# Fitting a minibinder to a RidA family protein

How does a helical binder grip a surface where nonpolar loop residues lie beside charged side chains? This site on a bacterial RidA family protein mixes proline, glycine and leucine with glutamate and arginine. Covering the nonpolar parts releases water, but covering a charge is costly unless it finds a partner.

Target sequence: MSDDNPGGRGVSRVNVEGLGRLPVFSHATLAGDLVFVSGTLGTLPGGFELAPGGMGGQTRQTLENIQAILEAAGVGLPDVVKVSVYVTDMSAFREMNEAYAAFFPSEPPARITLEVAGLALGALVEIECVAAKR

Starting minibinder, 94 residues: GREVARRFAETLAEEGPGMTKDEFIAFLEEVERGARRVGNEALEKQARVFIKLVRKNKNPAIKRSVARALYYVLVDKAGVPPDEEKANALLRRN

Predicted starting complex, target first:
């Protein structure tokens, strides 16, 4: 297949109406066939308040926010190829996984999970991902 | 506190899927007023944020997302476990 992207080095930026954002980052960037989603927290719509329900509630909201970002970029959760999960307390790993599994019911992406010293807003979990357009 | 949040959570779970945008904004305004009356500043502020967001946005998916998020906030304030099927029903298109 010949190269069909001769001038396509442009980077598109996607920002979702209704999700909190600081001007120093975009919710996602698109470069070629890849979508890079910023580290995302489980914030409630319209602001920077974290969702209730501990690790499980925050993981659910984080992945819902990521899903909204991916959809705005023209892809979906099934297109995700890599996920990085950052938690502040690995003892809650099972609770995080239970919430996470609902979003990837089949053919889950590659994943890494790390414990970190702290996250913005005092969050329990932060997730970033990469998706591939078809 | 908890009693007011519980009554709002029950109403949202039962009637929320059928609410129009204007009905949902009116419901949010009732939540804001109820939270103010009982001194629940966190719920009052969150309701105000949701009112602004839903009013600004013509996308009905935003209203549905806010409704589900509000349900989780209300059950948390009420100290009761969420009903996941009812929460998911709030995202359903009509």
């Amino acid at each position: 297949m010949s190269d069909d992207n001769p001038g396509g080095r442009g980077v598109s930026r996607v920002n979702v109406e209704g999700l909190g954002r600081l001007p120093v980052f975009s919710h996602a960037t698109l470069a070629g066939d890849l979508v890079f989603v910023s580290g995302t927290l489980g914030t409630l719509p319209g602001g920077f308040e974290l969702a209730p329900g501990g690790m499980g509630g925050q993981t659910r909201q984080t992945l819902e926010n990521i899903q909204a970002i991916l959809e705005a970029a023209g892809v979906g959760l099934p297109d995700v190829v890599k996920v990085s999960v950052y938690v502040t307390d690995m003892s809650a790993f099972r609770e995080m996984n239970e919430a996470y599994a609902a979003f990837f019911p089949s053919e889950p992406p590659a994943r890494i999970t790390l414990e970190v010293a702290g996250l913005a807003l005092g969050a329990l979990v932060e997730i970033e991902c990469v998706a591939a357009k078809r | 506190g908890r009693e007011v949040a519980r009554r709002f959570a029950e109403t949202l779970a039962e009637e929320g899927p059928g609410m129009t945008k204007d009905e949902f904004i009116a419901f949010l305004e009732e939540v804001e007023r109820g939270a103010r009356r009982v001194g629940n500043e966190a719920l009052e502020k969150q309701a105000r944020v949701f009112i602004k967001l839903v009013r600004k946005n013509k996308n009905p998916a935003i209203k549905r997302s806010v409704a589900r998020a509000l349900y989780y906030v209300l059950v948390d304030k009420a100290g009761v476990p969420p009903d996941e099927e009812k929460a998911n029903a709030l995202l359903r298109r009509n």

All structures here are computer models, and the binding effects are predicted from them rather than measured. Each mutant is compared with the template, the best design so far.

## Tyr72Trp

Tyr72, in binder helix 4, rests against target Arg60. What is the predicted binding consequence of Tyr72Trp?

Decline. The mutant has no reliable modelled pose. The larger indole may fit poorly against the arginine, and it lacks tyrosine's hydroxyl.

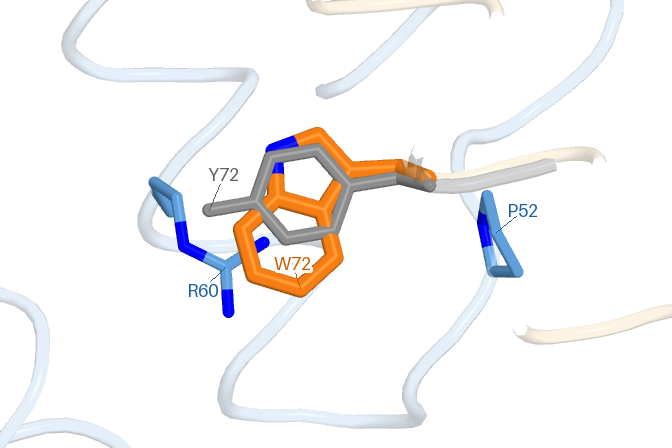
Tyr72Trp laid onto the template's pose, with the old side chain gray, the new one orange, and target Pro52 and Arg60 blue. Here and below, any dashes link polar atoms that lie close in one sampled model; a bond that most other predictions lack is treated as absent in the text.

## Asn57Lys

Binder loop residue Asn57 touches target Glu17. Does Asn57Lys raise predicted binding?

It doesn't; it lowers it sharply. No dependable pose emerges, despite the opposite charges. Lysine may be too long to place its charge usefully beside the glutamate.

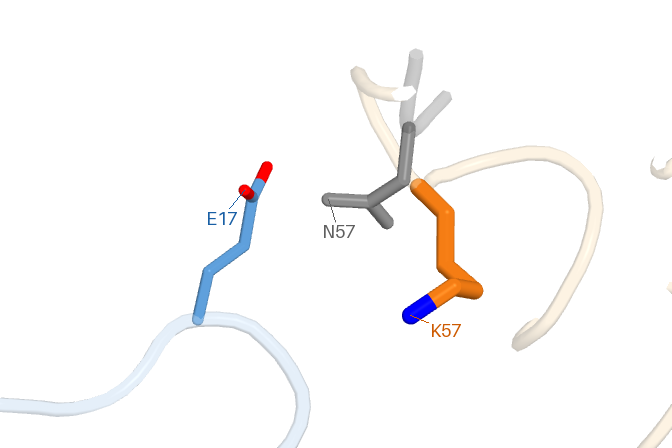
Asn57Lys overlaid on the template's pose, beside target Glu17.

## Ala69Asn

Ala69, in binder helix 4, sits against target Pro45. At a best estimate, does Ala69Asn strengthen, weaken or preserve binding?

Weakens it greatly, by this estimate. The binder's placement becomes uncertain. A larger, polar amide probably suits this nonpolar contact less well than a methyl group.

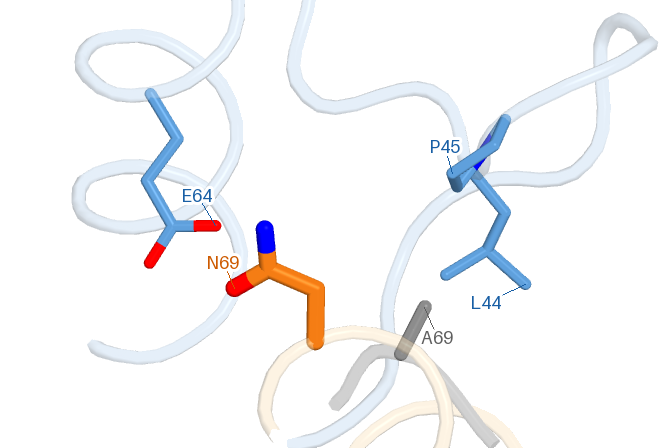
Ala69Asn on the template's pose, with target Leu44, Pro45 and Glu64.

## Gln46Ala

Gln46, in binder helix 3, leans on target Leu44. Would Gln46Ala hurt how the binder sticks?

Yes, it is predicted to hurt badly, and no convincing complex results. Although glutamine has a polar tip, its methylene groups can cover a leucine, and alanine probably falls short.

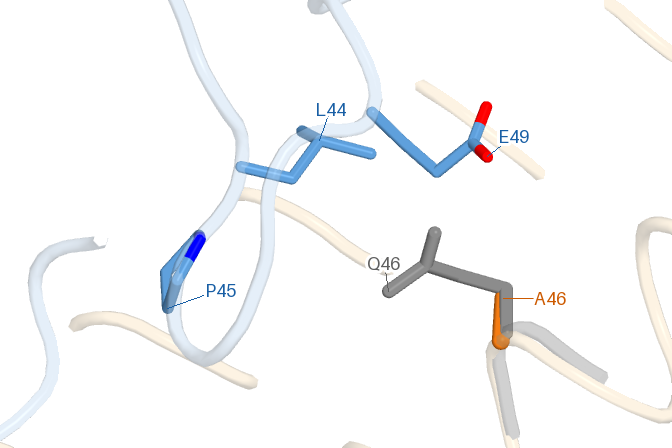
Gln46Ala on the template's pose, near target Leu44, Pro45 and Glu49.

## Asn57Ser

The binder's Asn57 meets target Glu17 through packing alone. Does Asn57Ser disrupt association?

No, association is predicted to improve. Ser57 forms a hydrogen bond to Glu17, suggesting that the shorter side chain puts a donor at a better distance from the acceptor. This mutant becomes the template.

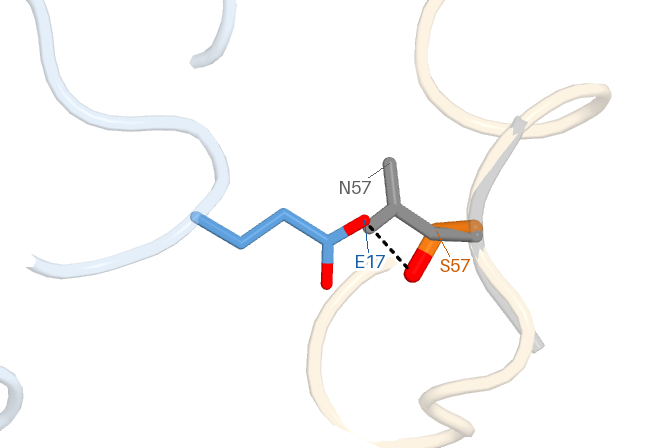
Asn57Ser beside target Glu17.

## Val49Lys

Val49, in binder helix 3, lies against target Gly46. Is Val49Lys expected to enhance or reduce affinity?

It is expected to reduce it severely. The model cannot place this mutant reliably. Glycine offers only backbone, which a compact valine can cover, whereas lysine probably brings excess length and an unpaired charge.

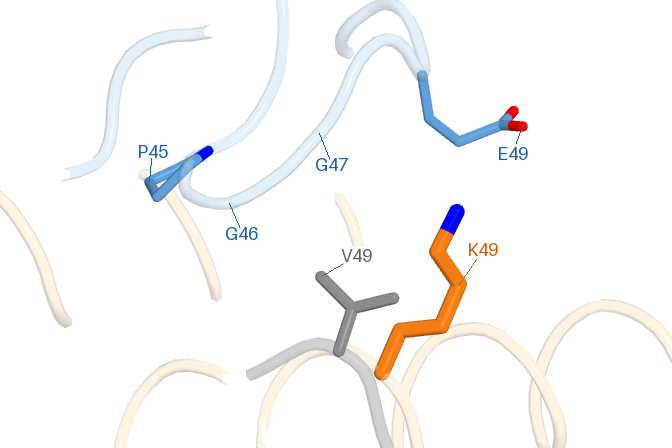
Val49Lys on the template's pose, with target Pro45, Gly46, Gly47 and Glu49.

## Ala69Leu

The methyl group of binder Ala69 touches target Pro45. What word describes the predicted binding consequence of Ala69Leu?

Decline, and a steep one, with no trustworthy pose. Since nonpolar leucine fares poorly just as asparagine does, size seems a likelier obstacle than polarity.

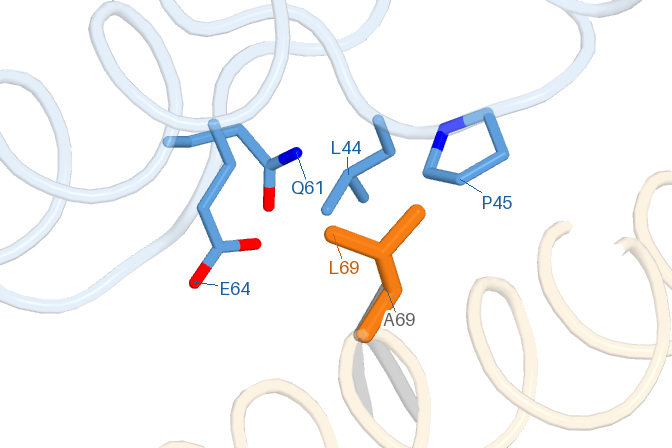
Ala69Leu on the template's pose, among target Leu44, Pro45, Gln61 and Glu64.

## Leu53Gly

Leu53, in binder helix 3, spans target Gly18 and Pro45. Does Leu53Gly raise binding?

It doesn't; predicted binding falls a long way, and the complex is poorly defined. Glycine removes a nonpolar bridge between target loops and may also loosen the helix. This mutant cannot separate those effects.

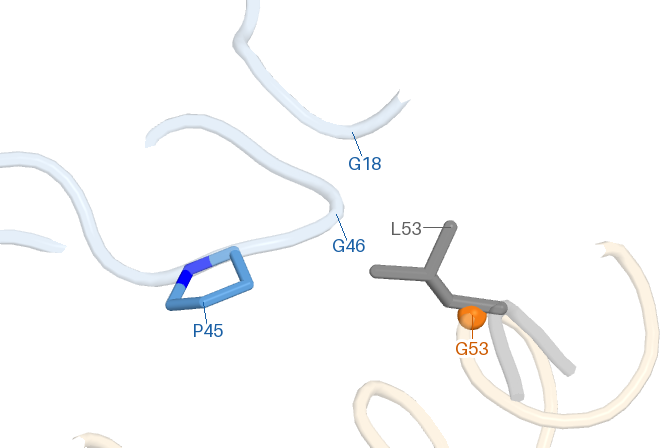
Leu53Gly on the template's pose, facing target Gly18, Pro45 and Gly46.

## Ser57Thr

Ser57, in the binder's loop, hydrogen-bonds to target Glu17. Is Ser57Thr likely to strengthen, weaken or preserve binding?

Strengthen it, by this estimate. Thr57 keeps the bond to Glu17, although a hydrogen bond between binder Tyr72 and target Arg60 drops out of this model. The contacts do not explain the gain, though threonine's branching may steady its hydroxyl. The template now carries Thr57.

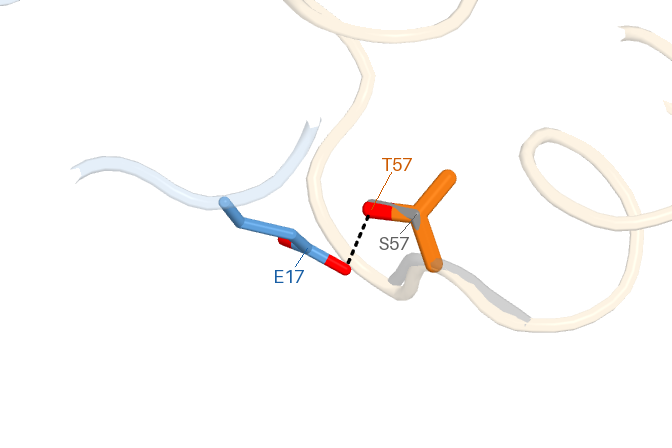
Ser57Thr next to target Glu17.

## Thr57Ile

Binder Thr57 shares a hydrogen bond with target Glu17. Would Thr57Ile hurt the binder's hold?

Yes, it is predicted to hurt greatly, leaving no credible pose. Isoleucine is also branched but has an ethyl group in place of the hydroxyl, which points to hydrogen bonding by a small residue as the useful feature here.

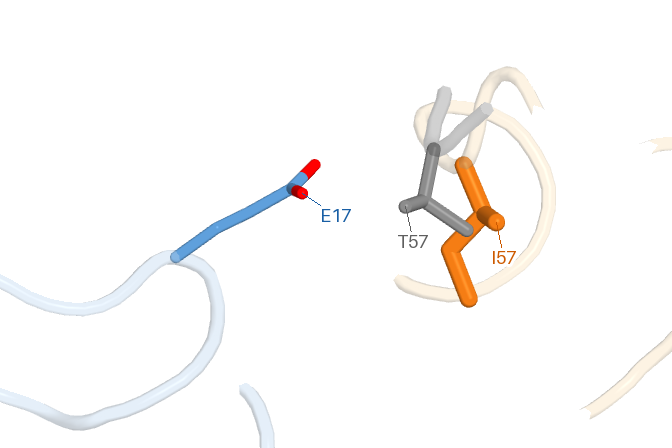
Thr57Ile on the template's pose, beside target Glu17.

## Tyr72Glu

The ring of binder Tyr72 lies against target Arg60. Does Tyr72Glu disrupt association?

Yes, modelled association is severely disrupted, and the new contacts are uncertain. Glutamate could in principle pair with arginine, but charge apparently cannot replace the ring's reach and flat surface.

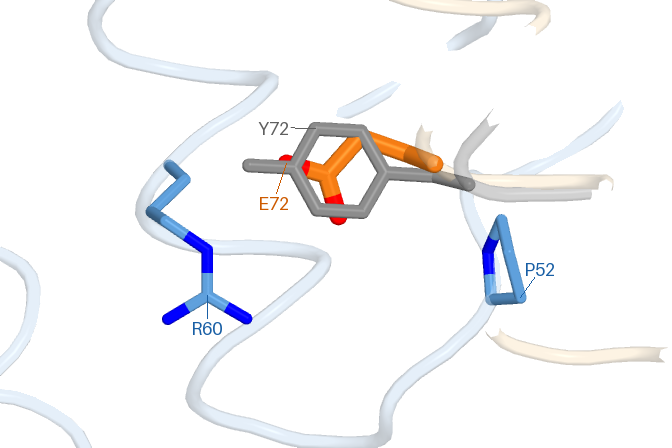
Tyr72Glu with target Pro52 and Arg60.

## Asp76Glu

Asp76, in binder helix 4, contacts target Pro52. Is Asp76Glu expected to be affinity-enhancing or affinity-reducing?

Expected to be reducing. Glu76 still touches Pro52 and has the same charge, so the contacts leave the loss unexplained. The longer, more flexible side chain may cost more to hold still.

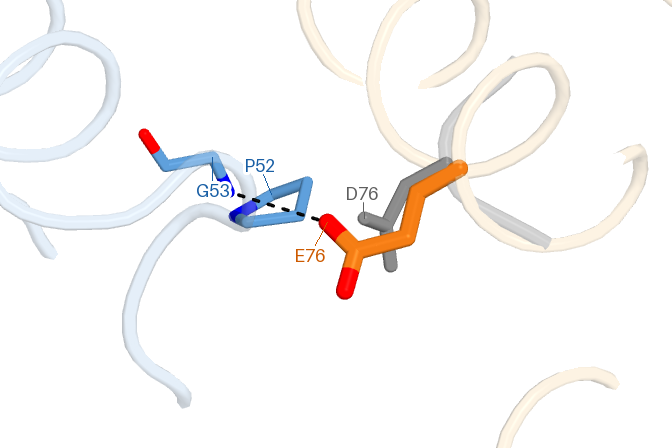
Asp76Glu near target Pro52 and Gly53.

## Tyr72Gln

Tyr72Gln puts a neutral amide where the binder's ring meets target Arg60. What happens to predicted binding?

Decline, by a wide margin. No well-defined complex emerges. Glutamine and glutamate both fare far worse than their template, so the missing ring is a likelier cause than charge.

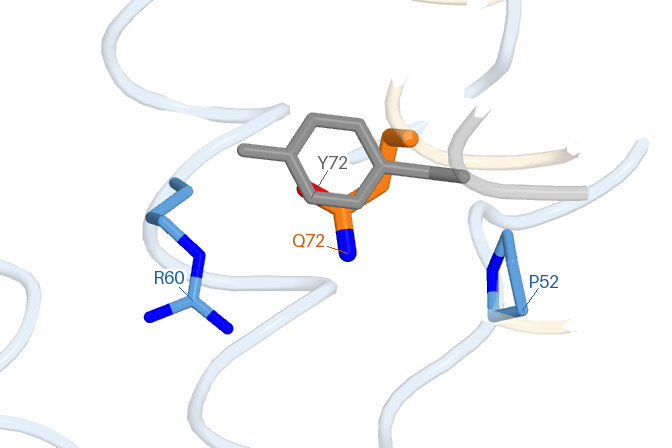
Tyr72Gln with target Pro52 and Arg60.

## Ala69Phe

Ala69Phe places an aromatic ring where the binder's alanine touches target Pro45. Does it raise binding?

It doesn't; computed binding drops sharply, with no reliable placement. Aromatic rings often stack well on proline, but the asparagine, leucine and phenylalanine results together suggest too little room.

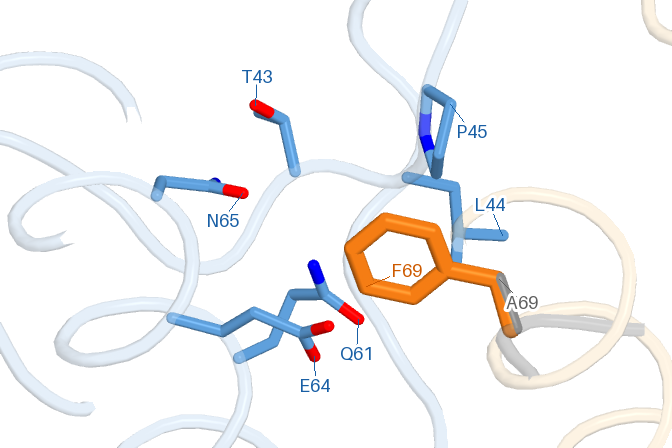
Ala69Phe on the template's pose, among target residues including Leu44, Pro45, Gln61 and Glu64.

## Ser65Arg

Ser65, in binder helix 4, only grazes target Pro45. What is the best estimate for Ser65Arg: stronger, weaker or unchanged binding?

Stronger, by this estimate. Arg65 lies against target Ala68 and forms a salt bridge with target Glu71. Its length probably lets it engage a target helix beyond serine's reach. The edit joins Thr57 in the template.

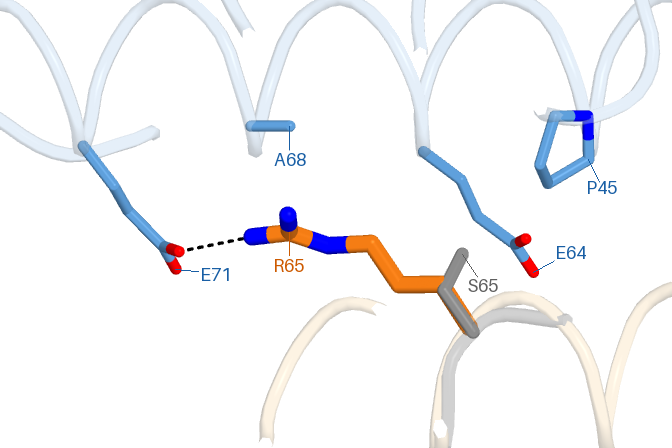
Ser65Arg with target Pro45, Glu64, Ala68 and Glu71.

## Lys58Ala

Binder loop residue Lys58 makes no lasting contact with the target. Would Lys58Ala hurt binding?

No, the prediction shows no real effect. Ala58 has no consistent partner either, which probably explains the tolerance. The template keeps Lys58.

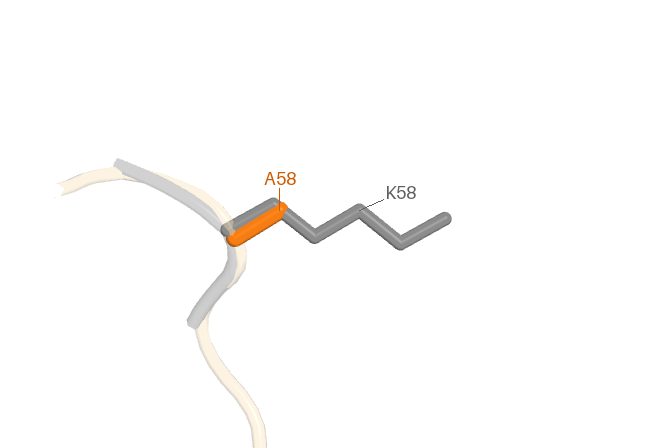
Lys58Ala, with no target residue close enough to draw.

## What this target wants from a binder

The best design carries Asn57Thr+Ser65Arg, with Thr57 reached by way of serine. It has a confidently modelled interface and is predicted to bind far better than the start.

Final sequence: GREVARRFAETLAEEGPGMTKDEFIAFLEEVERGARRVGNEALEKQARVFIKLVRKTKNPAIKRRVARALYYVLVDKAGVPPDEEKANALLRRN

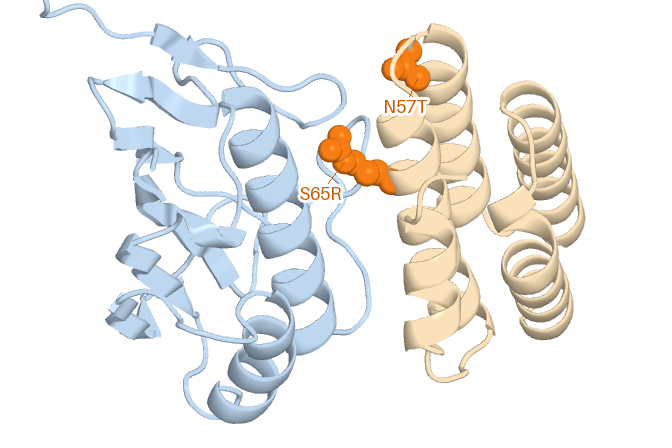
The final complex, with the target pale blue, the binder pale orange, and the changed side chains Thr57 and Arg65 as orange spheres.

The predictions favor close packing over the target's Leu44, Pro45 and Gly46. On the binder, that means keeping the reach of Gln46 and Leu53, a compact nonpolar Val49, and a very small Ala69. Binder Phe50, Val66 and Val73 also cover this loop, although no edit tests them.

Around that patch, they favor polar groups of suitable length. Binder position 57 does best with a small hydroxyl-bearing residue for target Glu17, preferably threonine, and position 65 benefits from an arginine that reaches target Glu71. Tyrosine is the best residue tried at binder position 72, against target Arg60, and aspartate beats glutamate at position 76, against target Pro52. Binder Arg68, also untested, pairs with target Glu64 but sits near the like charge of target Arg60.

The predictions disfavor enlarging binder Ala69, trimming Gln46 or Leu53, putting lysine at position 49, or removing the hydroxyl at position 57. They also caution against relying on opposite charges alone, as in Asn57Lys and Tyr72Glu: a charge appears to help only when its side chain also fits.